The target was the LPS-assembly lipoprotein LptE from Lentisphaerota, possibly a single domain of it.

Target sequence: MKNIFAKSSFLLIASITFLFTGCGYHMGSLMHPQIKTIAIAPVTNNTMEYNLSAYMRQALSEEFCRDASLKVKSQEQADCILYCKVTKVKNTSTGMEDSTDNEITYRPAEWSIELTVEFTVVIPGRPEPLITTREVTQAATYQVMNDQVTARTNGLKQACRSVSEDVVEFTTEAW

Starting nanobody (VHH), numbered sequentially along the chain: QVQLQESGGGLVQPGGSLRLSCAASGTDVRKNDMGWYRQAPGKERELVASILTFDVTLYAESVEGRFTISRDNVKNTLYLQMNSLKPEDTAMYYCRDENRGSWGQGTQVTVSS

Predicted structure:
């Protein structure tokens, strides 16, 4: 009984140790205890999409708040700064309208909107970025029923949220 | 294959200025993160300046305000303008393509009266 109990305790201790060493995750406060705050620099929009900078900034701010590892502050107050640039928006039909020549039928179309961003995280006064420049691509789908502009705008905002999840994950876990 | 060629080093008096150049081939200096490193005798190689694809420039505290990193798209060349040089800036200076991990062969900068 002593040997069985000791083996069970050893397995529990080993499991806890494996979780710490096997996860590959390090929360910001654990790996970089001096880095507790982040600023989001104005998002650069290299696309023709209207308002995309504002959508991305809002999505990034919301995702950092949801993750809670880093508190969003002004550039003057933050320990590090996120620079983000939207480089590509690609819109692709994934649901086809009926195109037979006997009848023009307009049906709700499903679209995919793919968003590509580059980002880096820097610490003011240090010559090496905290996170080297990385690229993230994510897509969202939307359906056009009655108002294509509204549906597409919602799809774009959803793509911004999906990209922001990856950006925040890389920012908080790549340390 | 990335090739990086540094030039512009030399002997200069304290307070003087030099401009280093790094001509690149096999890579686009606009599309990659680029850095200038230096190695003084008996010391480890250290990063002194970076320029990221965002045109964000980063500097070591020891050179902040004195050195300026830049690049020229037409010539595909990275630059380091070094002003107010001090004897402690004496080192071999290297450029690096941070994405590919490629190094130049270096150019010597000597600051001495």
């Amino acid at each position: 009984m002593k040997n069985i109990f000791a083996k069970s305790s050893f397995l529990l201790i080993a499991s806890i140790t494996f979780l710490f060493t096997g996860c590959g995750y390090h929360m910001g406060s654990l790996m970089h205890p001096q880095i507790k705050t982040i600023a989001i620099a104005p998002v650069t929009n290299n696309t023709m999409e209207y308002n995309l900078s504002a959508y991305m900034r809002q999505a990034l701010s919301e995702e950092f708040c949801r993750d809670a590892s880093l508190k969003v502050k002004s550039q003057e107050q933050a320990d590090c700064i996120l620079y983000c640039k939207v480089t590509k928006v690609k819109n692709t039909s994934t649901g086809m309208e009926d195109s037979t020549d006997n009848e023009i039928t307009y049906r709700p179309a499903e679209w995919s909107i793919e968003l590509t961003v580059e980002f880096t995280v820097v610490i003011p006064g240090r010559p090496e970025p905290l996170i080297t420049t990385r690229e993230v691509t994510q897509a969202a789908t939307y359906q056009v029923m009655n108002d294509q502009v509204t549906a597409r705008t919602n799809g774009l905002k959803q793509a911004c949220r999906s990209v922001s999840e990856d950006v925040v994950e890389f920012t908080t876990e790549a340390w | 294959q990335v090739q990086l060629q540094e030039s512009g080093g030399g002997l200069v008096q304290p307070g003087g200025s030099l401009r280093l150049s790094c001509a690149a081939s096999g890579t686009d200096v606009r599309k990659n993160d680029m850095g200038w490193y230096r190695q003084a005798p008996g010391k480890e190689r250290e990063l002194v300046a970076s320029i990221l694809t965002f045109d964000v420039t980063l500097y070591a505290e020891s050179v902040e305000g004195r050195f300026t990193i830049s690049r020229d798209n037409v010539k595909n060349t990275l630059y380091l303008q070094m002003n107010s040089l001090k004897p402690e800036d004496t080192a071999m200076y290297y450029c690096r393509d941070e994405n590919r991990g490629s190094w130049g062969q270096g150019t010597q900068v000597t600051v001495s009266s």

All structures and binding effects described here were computed, and none was measured.

Trial 1 made F54Y+L58F in CDR2 of the starting nanobody. Phe54 had rested on target strand residues Tyr83 to Lys85 and Glu118 to Thr120, and Leu58 on target Val122, Pro127 and Pro129. The result was a large predicted loss. No reliable binding pose emerged, possibly because the added hydroxyl or the bulkier ring at 58 crowded a close fit.

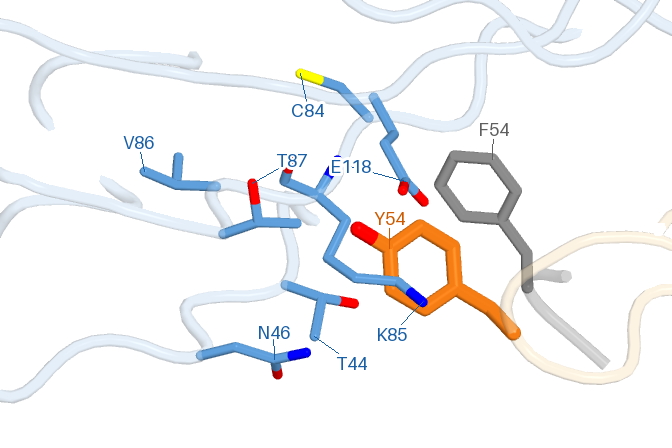
F54Y near target Cys84, Lys85 and Glu118, with the old side chain gray, the new one orange and target residues blue. Only one of the repeated predictions is pictured each time, with dashes for its possible hydrogen bonds; the text goes by what most predictions agree on, which may be fewer bonds.

Trial 2 applied L58A+Y59F to the starting design. Leu58 had covered the target's valine and two prolines, while neighboring Tyr59 only grazed target loop residues Gly125 to Pro127. The variant came out far behind in the prediction. Its placement was uncertain, and alanine may have been too short to cover that nonpolar patch.

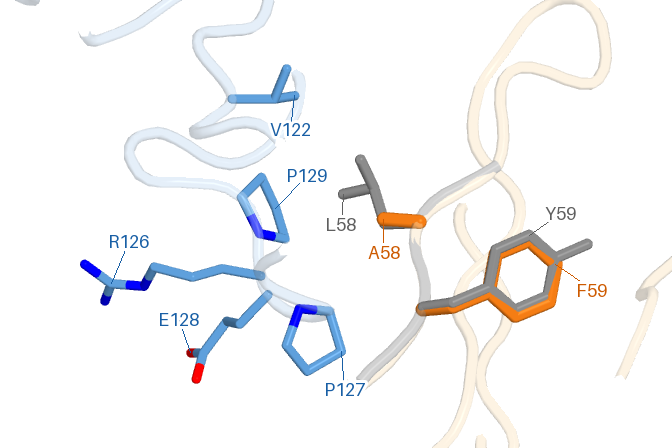
L58A+Y59F beside target Val122, Pro127 and Pro129.

In trial 3, V56Y+Y59V replaced a CDR2 valine that lay against target Tyr83 and the peripheral Tyr59. The predicted effect was strongly negative, and no dependable complex was obtained. Tyrosine may have been oversized at 56, or the ring at 59 may have supported the nanobody's own fold.

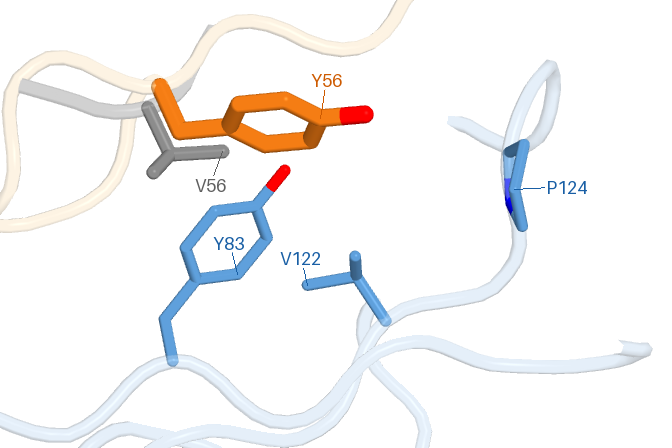
V56Y near target Tyr83, Val122 and Pro124.

Trial 4 combined F54L+L58R, altering the phenylalanine on the target strands and the leucine on target Val122, Pro127 and Pro129. By the score, it was far inferior to the starting design. The pose was unresolved. A charged arginine would plausibly suit the valine and prolines poorly, although the two changes were not separated.

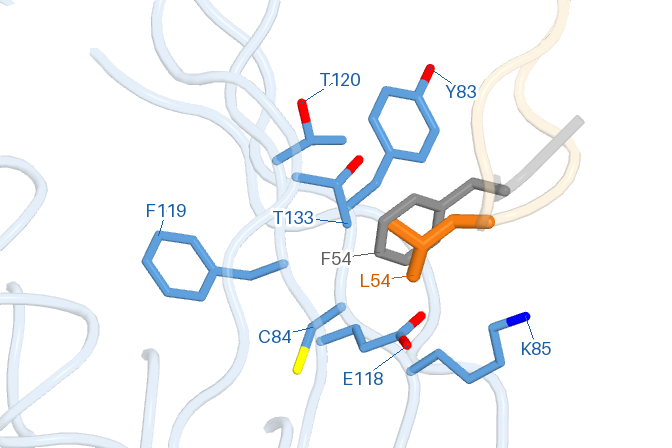
F54L among target Tyr83, Lys85, Glu118 and Phe119.

Trial 5 made F54L+N99H. Phe54 had spanned the target strands around Lys85 and Glu118, whereas Asn99 in CDR3 had no stable contact. This produced a predicted gain and became the running best. Leu54 kept most of the ring's partners, exchanging target Thr120 for Thr133, while His99 made no persistent contact. The contacts did not explain the gain, but the tolerance of leucine pointed to Arg58 as the likelier problem in trial 4.

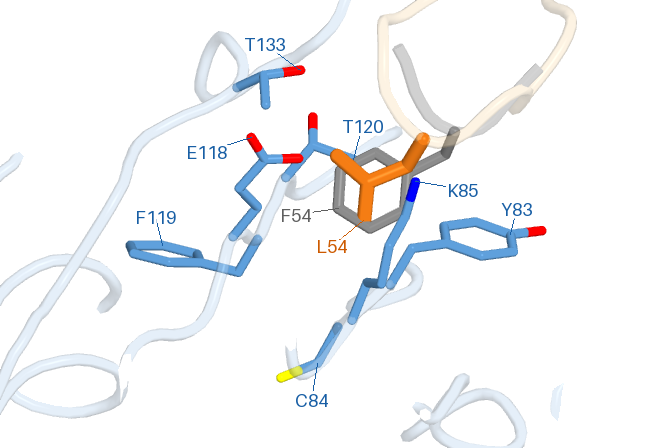
F54L with target Tyr83, Lys85, Glu118 and Thr133.

Trial 6 added S50M+T53Y+L58M to the running best, all in CDR2. Ser50 had hydrogen-bonded to the backbone of target Pro127, Thr53 had brushed target Lys85, Glu118 and Thr133, and Leu58 had lain on the valine and proline patch. A large predicted loss followed, with no trustworthy pose. Methionine could not reproduce the serine hydroxyl's bond, and the added bulk may also have interfered.

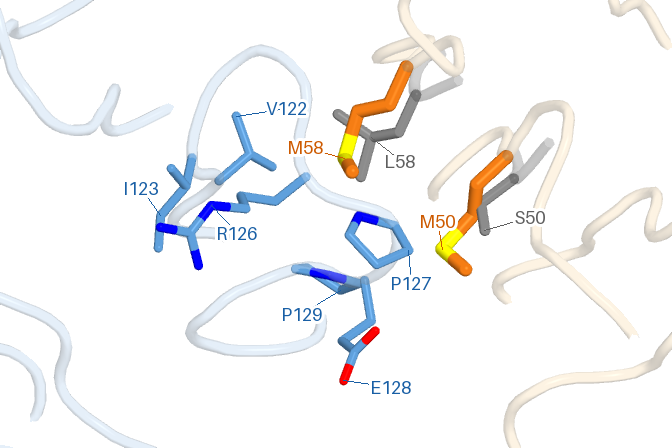
S50M+L58M near target Val122, Pro127 and Pro129.

Trial 7 introduced V56P+L58S+Y59Q. Val56 had contacted target Tyr83, Leu58 the target's valine and proline patch, and Tyr59 only the edge of the adjoining loop. The design fell far behind in the prediction and could not be placed reliably. Proline may have distorted CDR2, while serine offered little nonpolar surface at 58.

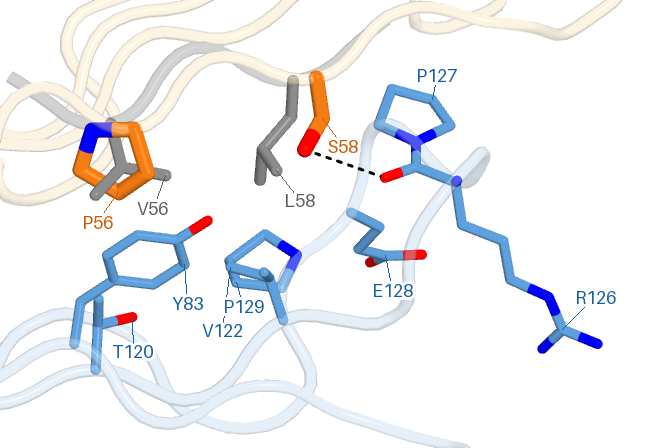
V56P+L58S beside target Tyr83, Val122, Pro127 and Pro129.

Trial 8 paired N32S+V56L. Asn32 in CDR1 had no lasting contact, and Val56 had leaned on target Tyr83. The predicted effect was positive, and both changes joined F54L+N99H in the running best. Leu56 stayed on Tyr83, and Ser32 remained unengaged. Elsewhere, binder Asp33 settled against target Thr132 and Thr133, binder His99 formed a hydrogen bond to the Thr133 backbone, and Leu54 lost target Cys84. A small repositioning may have improved the fit, though neither change could be credited alone.

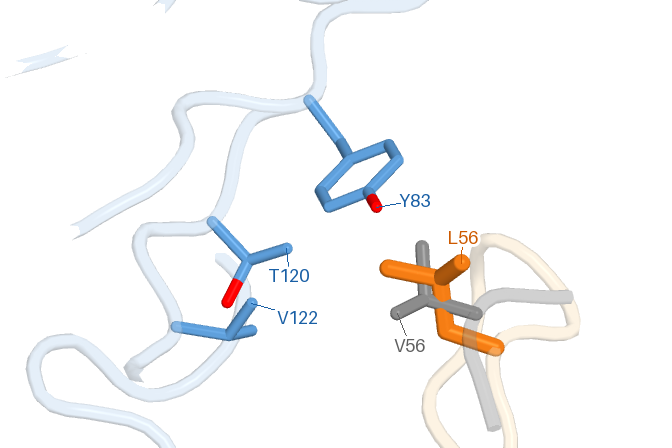
V56L near target Tyr83, Thr120 and Val122.

In trial 9, L52W+L54P replaced two CDR2 leucines. Leu52 had touched target Thr120 and Pro129, and Leu54 target Tyr83, Lys85, Phe119, Thr120 and Thr133. The variant was far inferior by the score and lacked a credible pose. Tryptophan may have overfilled its site, or proline may have bent the loop away from the strands.

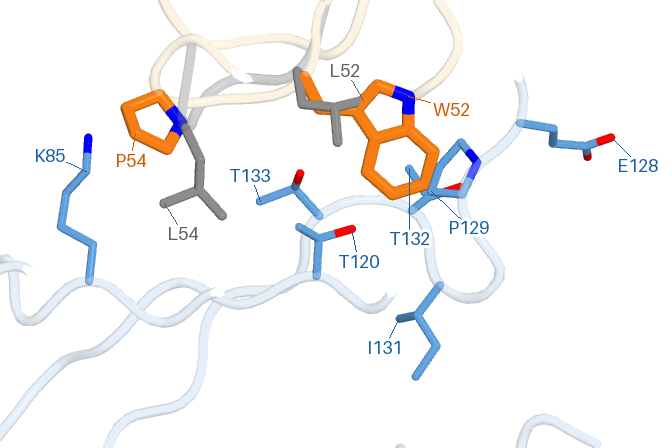
L52W+L54P near target Lys85, Thr120, Pro129 and Thr133.

Trial 10 made S32H+L54F, at the unengaged Ser32 and at the leucine lying across the target strands. The prediction was essentially unchanged, and the running best was kept. Phe54 added target Cys84 and Glu118 to the leucine's partners, while His32 found no steady partner. Broader contact at 54 thus brought no evident advantage in this pairing.

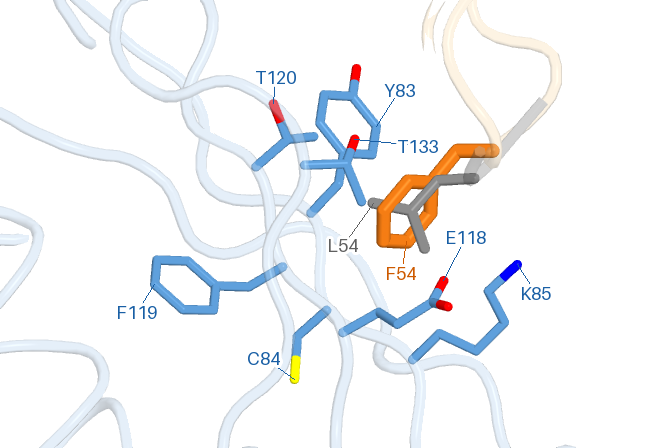
L54F with target Tyr83, Cys84, Lys85 and Glu118.

Trial 11 introduced L56T+L58M, replacing the leucines on target Tyr83 and on target Val122, Pro127 and Pro129. The predicted effect was strongly negative. No binding arrangement was well supported. Threonine may have been too polar for the tyrosine ring, and methionine, though hydrophobic, may have lacked the shape needed at 58.

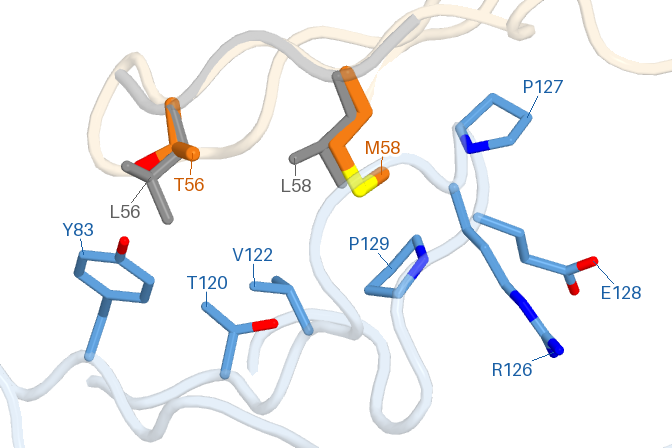
L56T+L58M beside target Tyr83, Val122, Pro127 and Pro129.

Trial 12 combined S50V+L56F. Ser50 had bonded to the target Pro127 backbone, and Leu56 had rested on target Tyr83. This design came out far behind in the prediction, without a settled pose. As in trial 6, the hydroxyl at 50 was removed, and as in trial 3, a ring was placed at 56. Either could have been responsible.

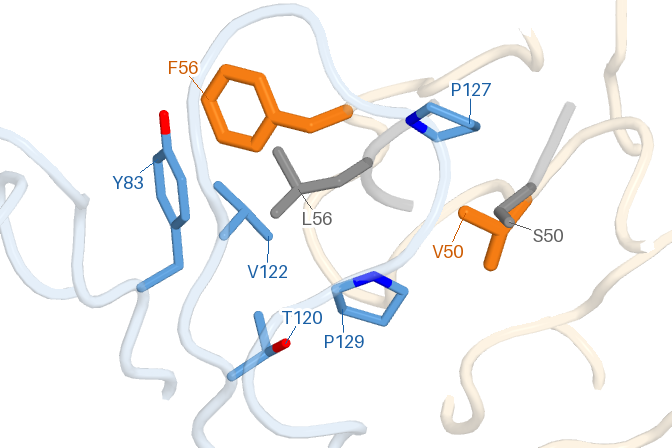
S50V+L56F near target Tyr83, Val122 and Pro127.

Trial 13 made L58S+Y59F, at the leucine covering the target's valine and prolines and the tyrosine skirting target Gly125 to Pro127. It gave a large predicted loss and an unreliable complex. Because the change at 59 removed only a hydroxyl, the loss of nonpolar bulk at 58 seemed the likelier cause.

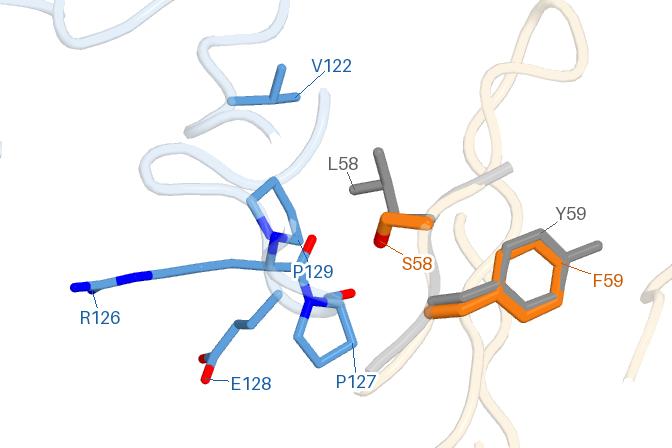
L58S+Y59F near target Val122, Arg126, Pro127 and Pro129.

In trial 14, L54H+H99N altered the leucine on the target strands and the histidine that lay against target Thr132 and bonded to the Thr133 backbone. By the score, the variant was far inferior to the running best. Its pose was undetermined. A polar ring at 54 and removal of the CDR3 histidine may both have weakened the modelled interface.

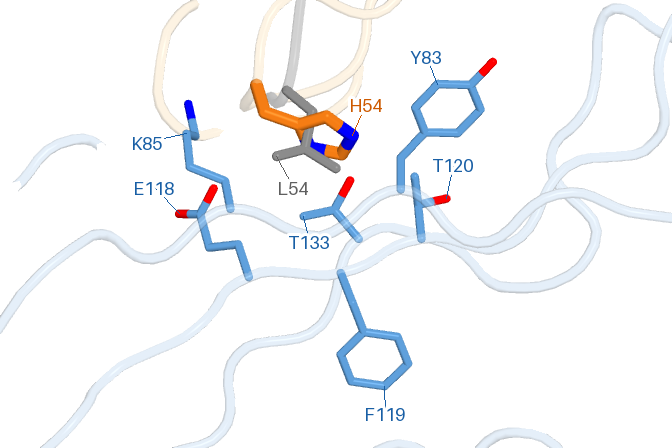
L54H among target Tyr83, Lys85, Phe119 and Thr120.

Trial 15 made L54F+H99N, again replacing the strand-facing Leu54 and the His99 bonded to target Thr133. The result was a predicted loss. Phe54 covered the strands broadly, but Asn99 made no stable contact, and binder Thr53 lost a hydrogen bond to target Glu118. Since L54F had been tolerated in trial 10, losing His99 probably accounted for the decline. This variant differed from trial 14 only at 54, so the prediction favored phenylalanine over histidine there, plausibly for its less polar ring.

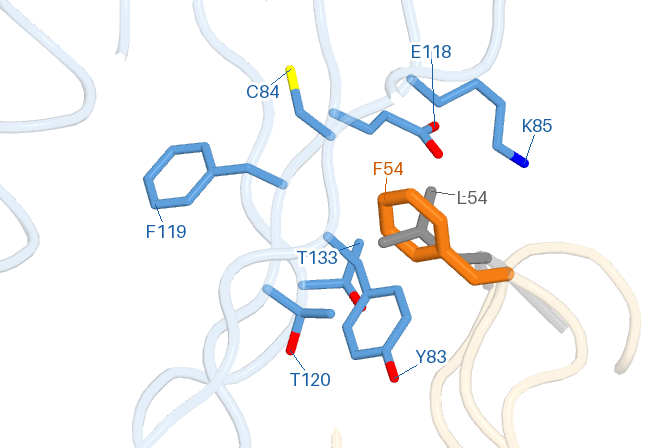
L54F with target Cys84, Lys85, Glu118 and Thr133.

Trial 16 paired L54F+L58V, changing the leucines on the target strands and on target Val122, Pro127 and Pro129. The design finished far behind in the prediction and had no convincing pose. Phe54 had been compatible with a defined complex in trials 10 and 15, which implicated Val58. Even a slightly shorter hydrophobic side chain apparently fitted this patch poorly.

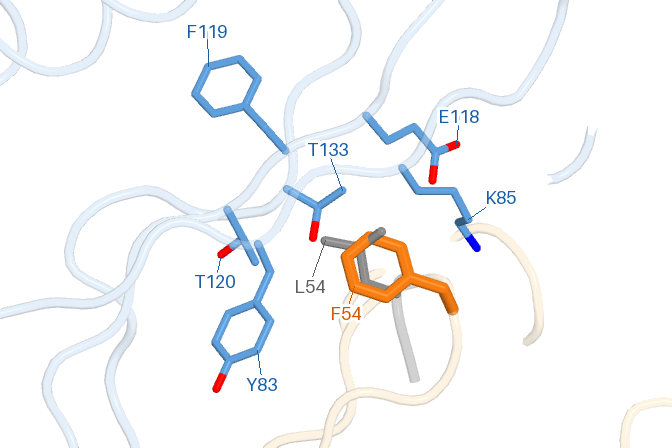
L54F near target Tyr83, Lys85, Phe119 and Thr120.

Trial 17 introduced D28I+T53V+L56I. Asp28 in CDR1 had no stable contact, Thr53 had hydrogen-bonded to target Glu118, and Leu56 had lain on target Tyr83. The variant was superior by the score, and all three changes entered the running best. Val53 gave up the hydrogen bond and rested on target Thr133, Ile56 kept Tyr83, and Ile28 remained unengaged. Binder Asp33 lost target Thr132, and Leu54 lost target Thr120. Nonpolar contact at 53 may have helped, but no change was tested alone.

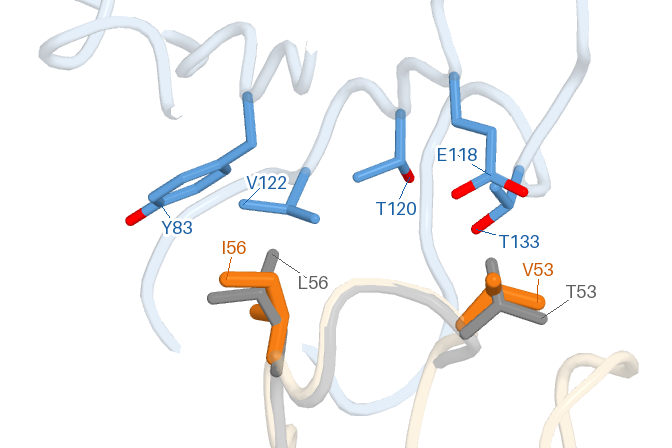
T53V+L56I near target Tyr83, Glu118 and Thr133.

Trial 18 made R30S+V53T+L54F. Arg30 in CDR1 had no persistent contact, Val53 had touched target Thr133, and Leu54 target Tyr83, Lys85, Glu118 and Phe119. The predicted effect was negative, so the running best was retained. Thr53 only skimmed the target, although Phe54 spread more widely and binder Asp33 regained target Thr132. This was consistent with a preference for valine at 53, but a role for the other changes could not be excluded.

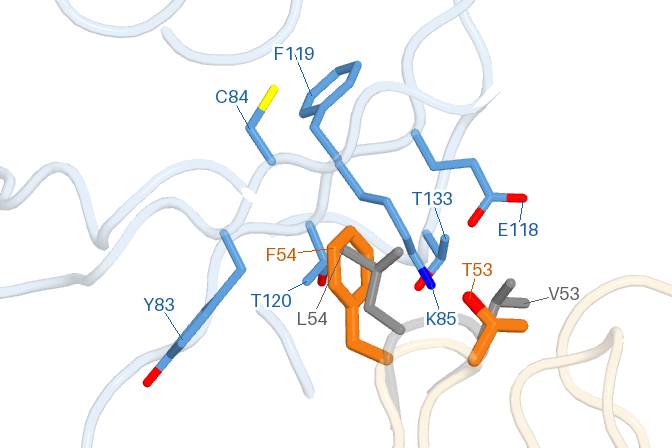
V53T+L54F with target Tyr83, Lys85, Glu118 and Thr133.

The overall best was the design from trial 17, carrying D28I+N32S+T53V+F54L+V56I+N99H. It came out far ahead of the starting nanobody in the prediction, and its interface was modelled with confidence.

Final sequence: QVQLQESGGGLVQPGGSLRLSCAASGTIVRKSDMGWYRQAPGKERELVASILVLDITLYAESVEGRFTISRDNVKNTLYLQMNSLKPEDTAMYYCRDEHRGSWGQGTQVTVSS

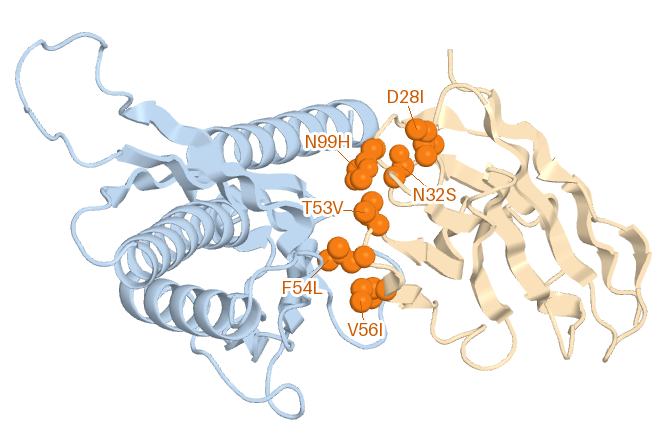
The whole final complex, with the target pale blue, the nanobody pale orange and side chains that differ from the start as orange spheres.

Overall, the predictions favored a largely nonpolar CDR2 face laid across the target's strands and proline-containing loop. Binder Leu58 on target Val122, Pro127 and Pro129 appeared the least replaceable, since every variant altering it lost a reliable pose, although each also carried another change. Position 54 accepted leucine or phenylalanine against the strands around target Lys85 and Glu118. The favored designs had leucine or isoleucine at 56 on target Tyr83, and the best had valine at 53 on target Thr133. Binder Leu52 on target Thr120 and Pro129, with framework Leu47 and Ala60 at target Pro127, completed this face.

The preferred polar contacts were hydrogen bonds from binder Ser50 to the target Pro127 backbone and from binder Asp33 and His99 to target Thr133. On evidence from combined changes, the predictions argued against replacing Leu58, Ser50 or His99, against histidine at 54, against aromatic or polar side chains at 56, and against proline or extra bulk within CDR2.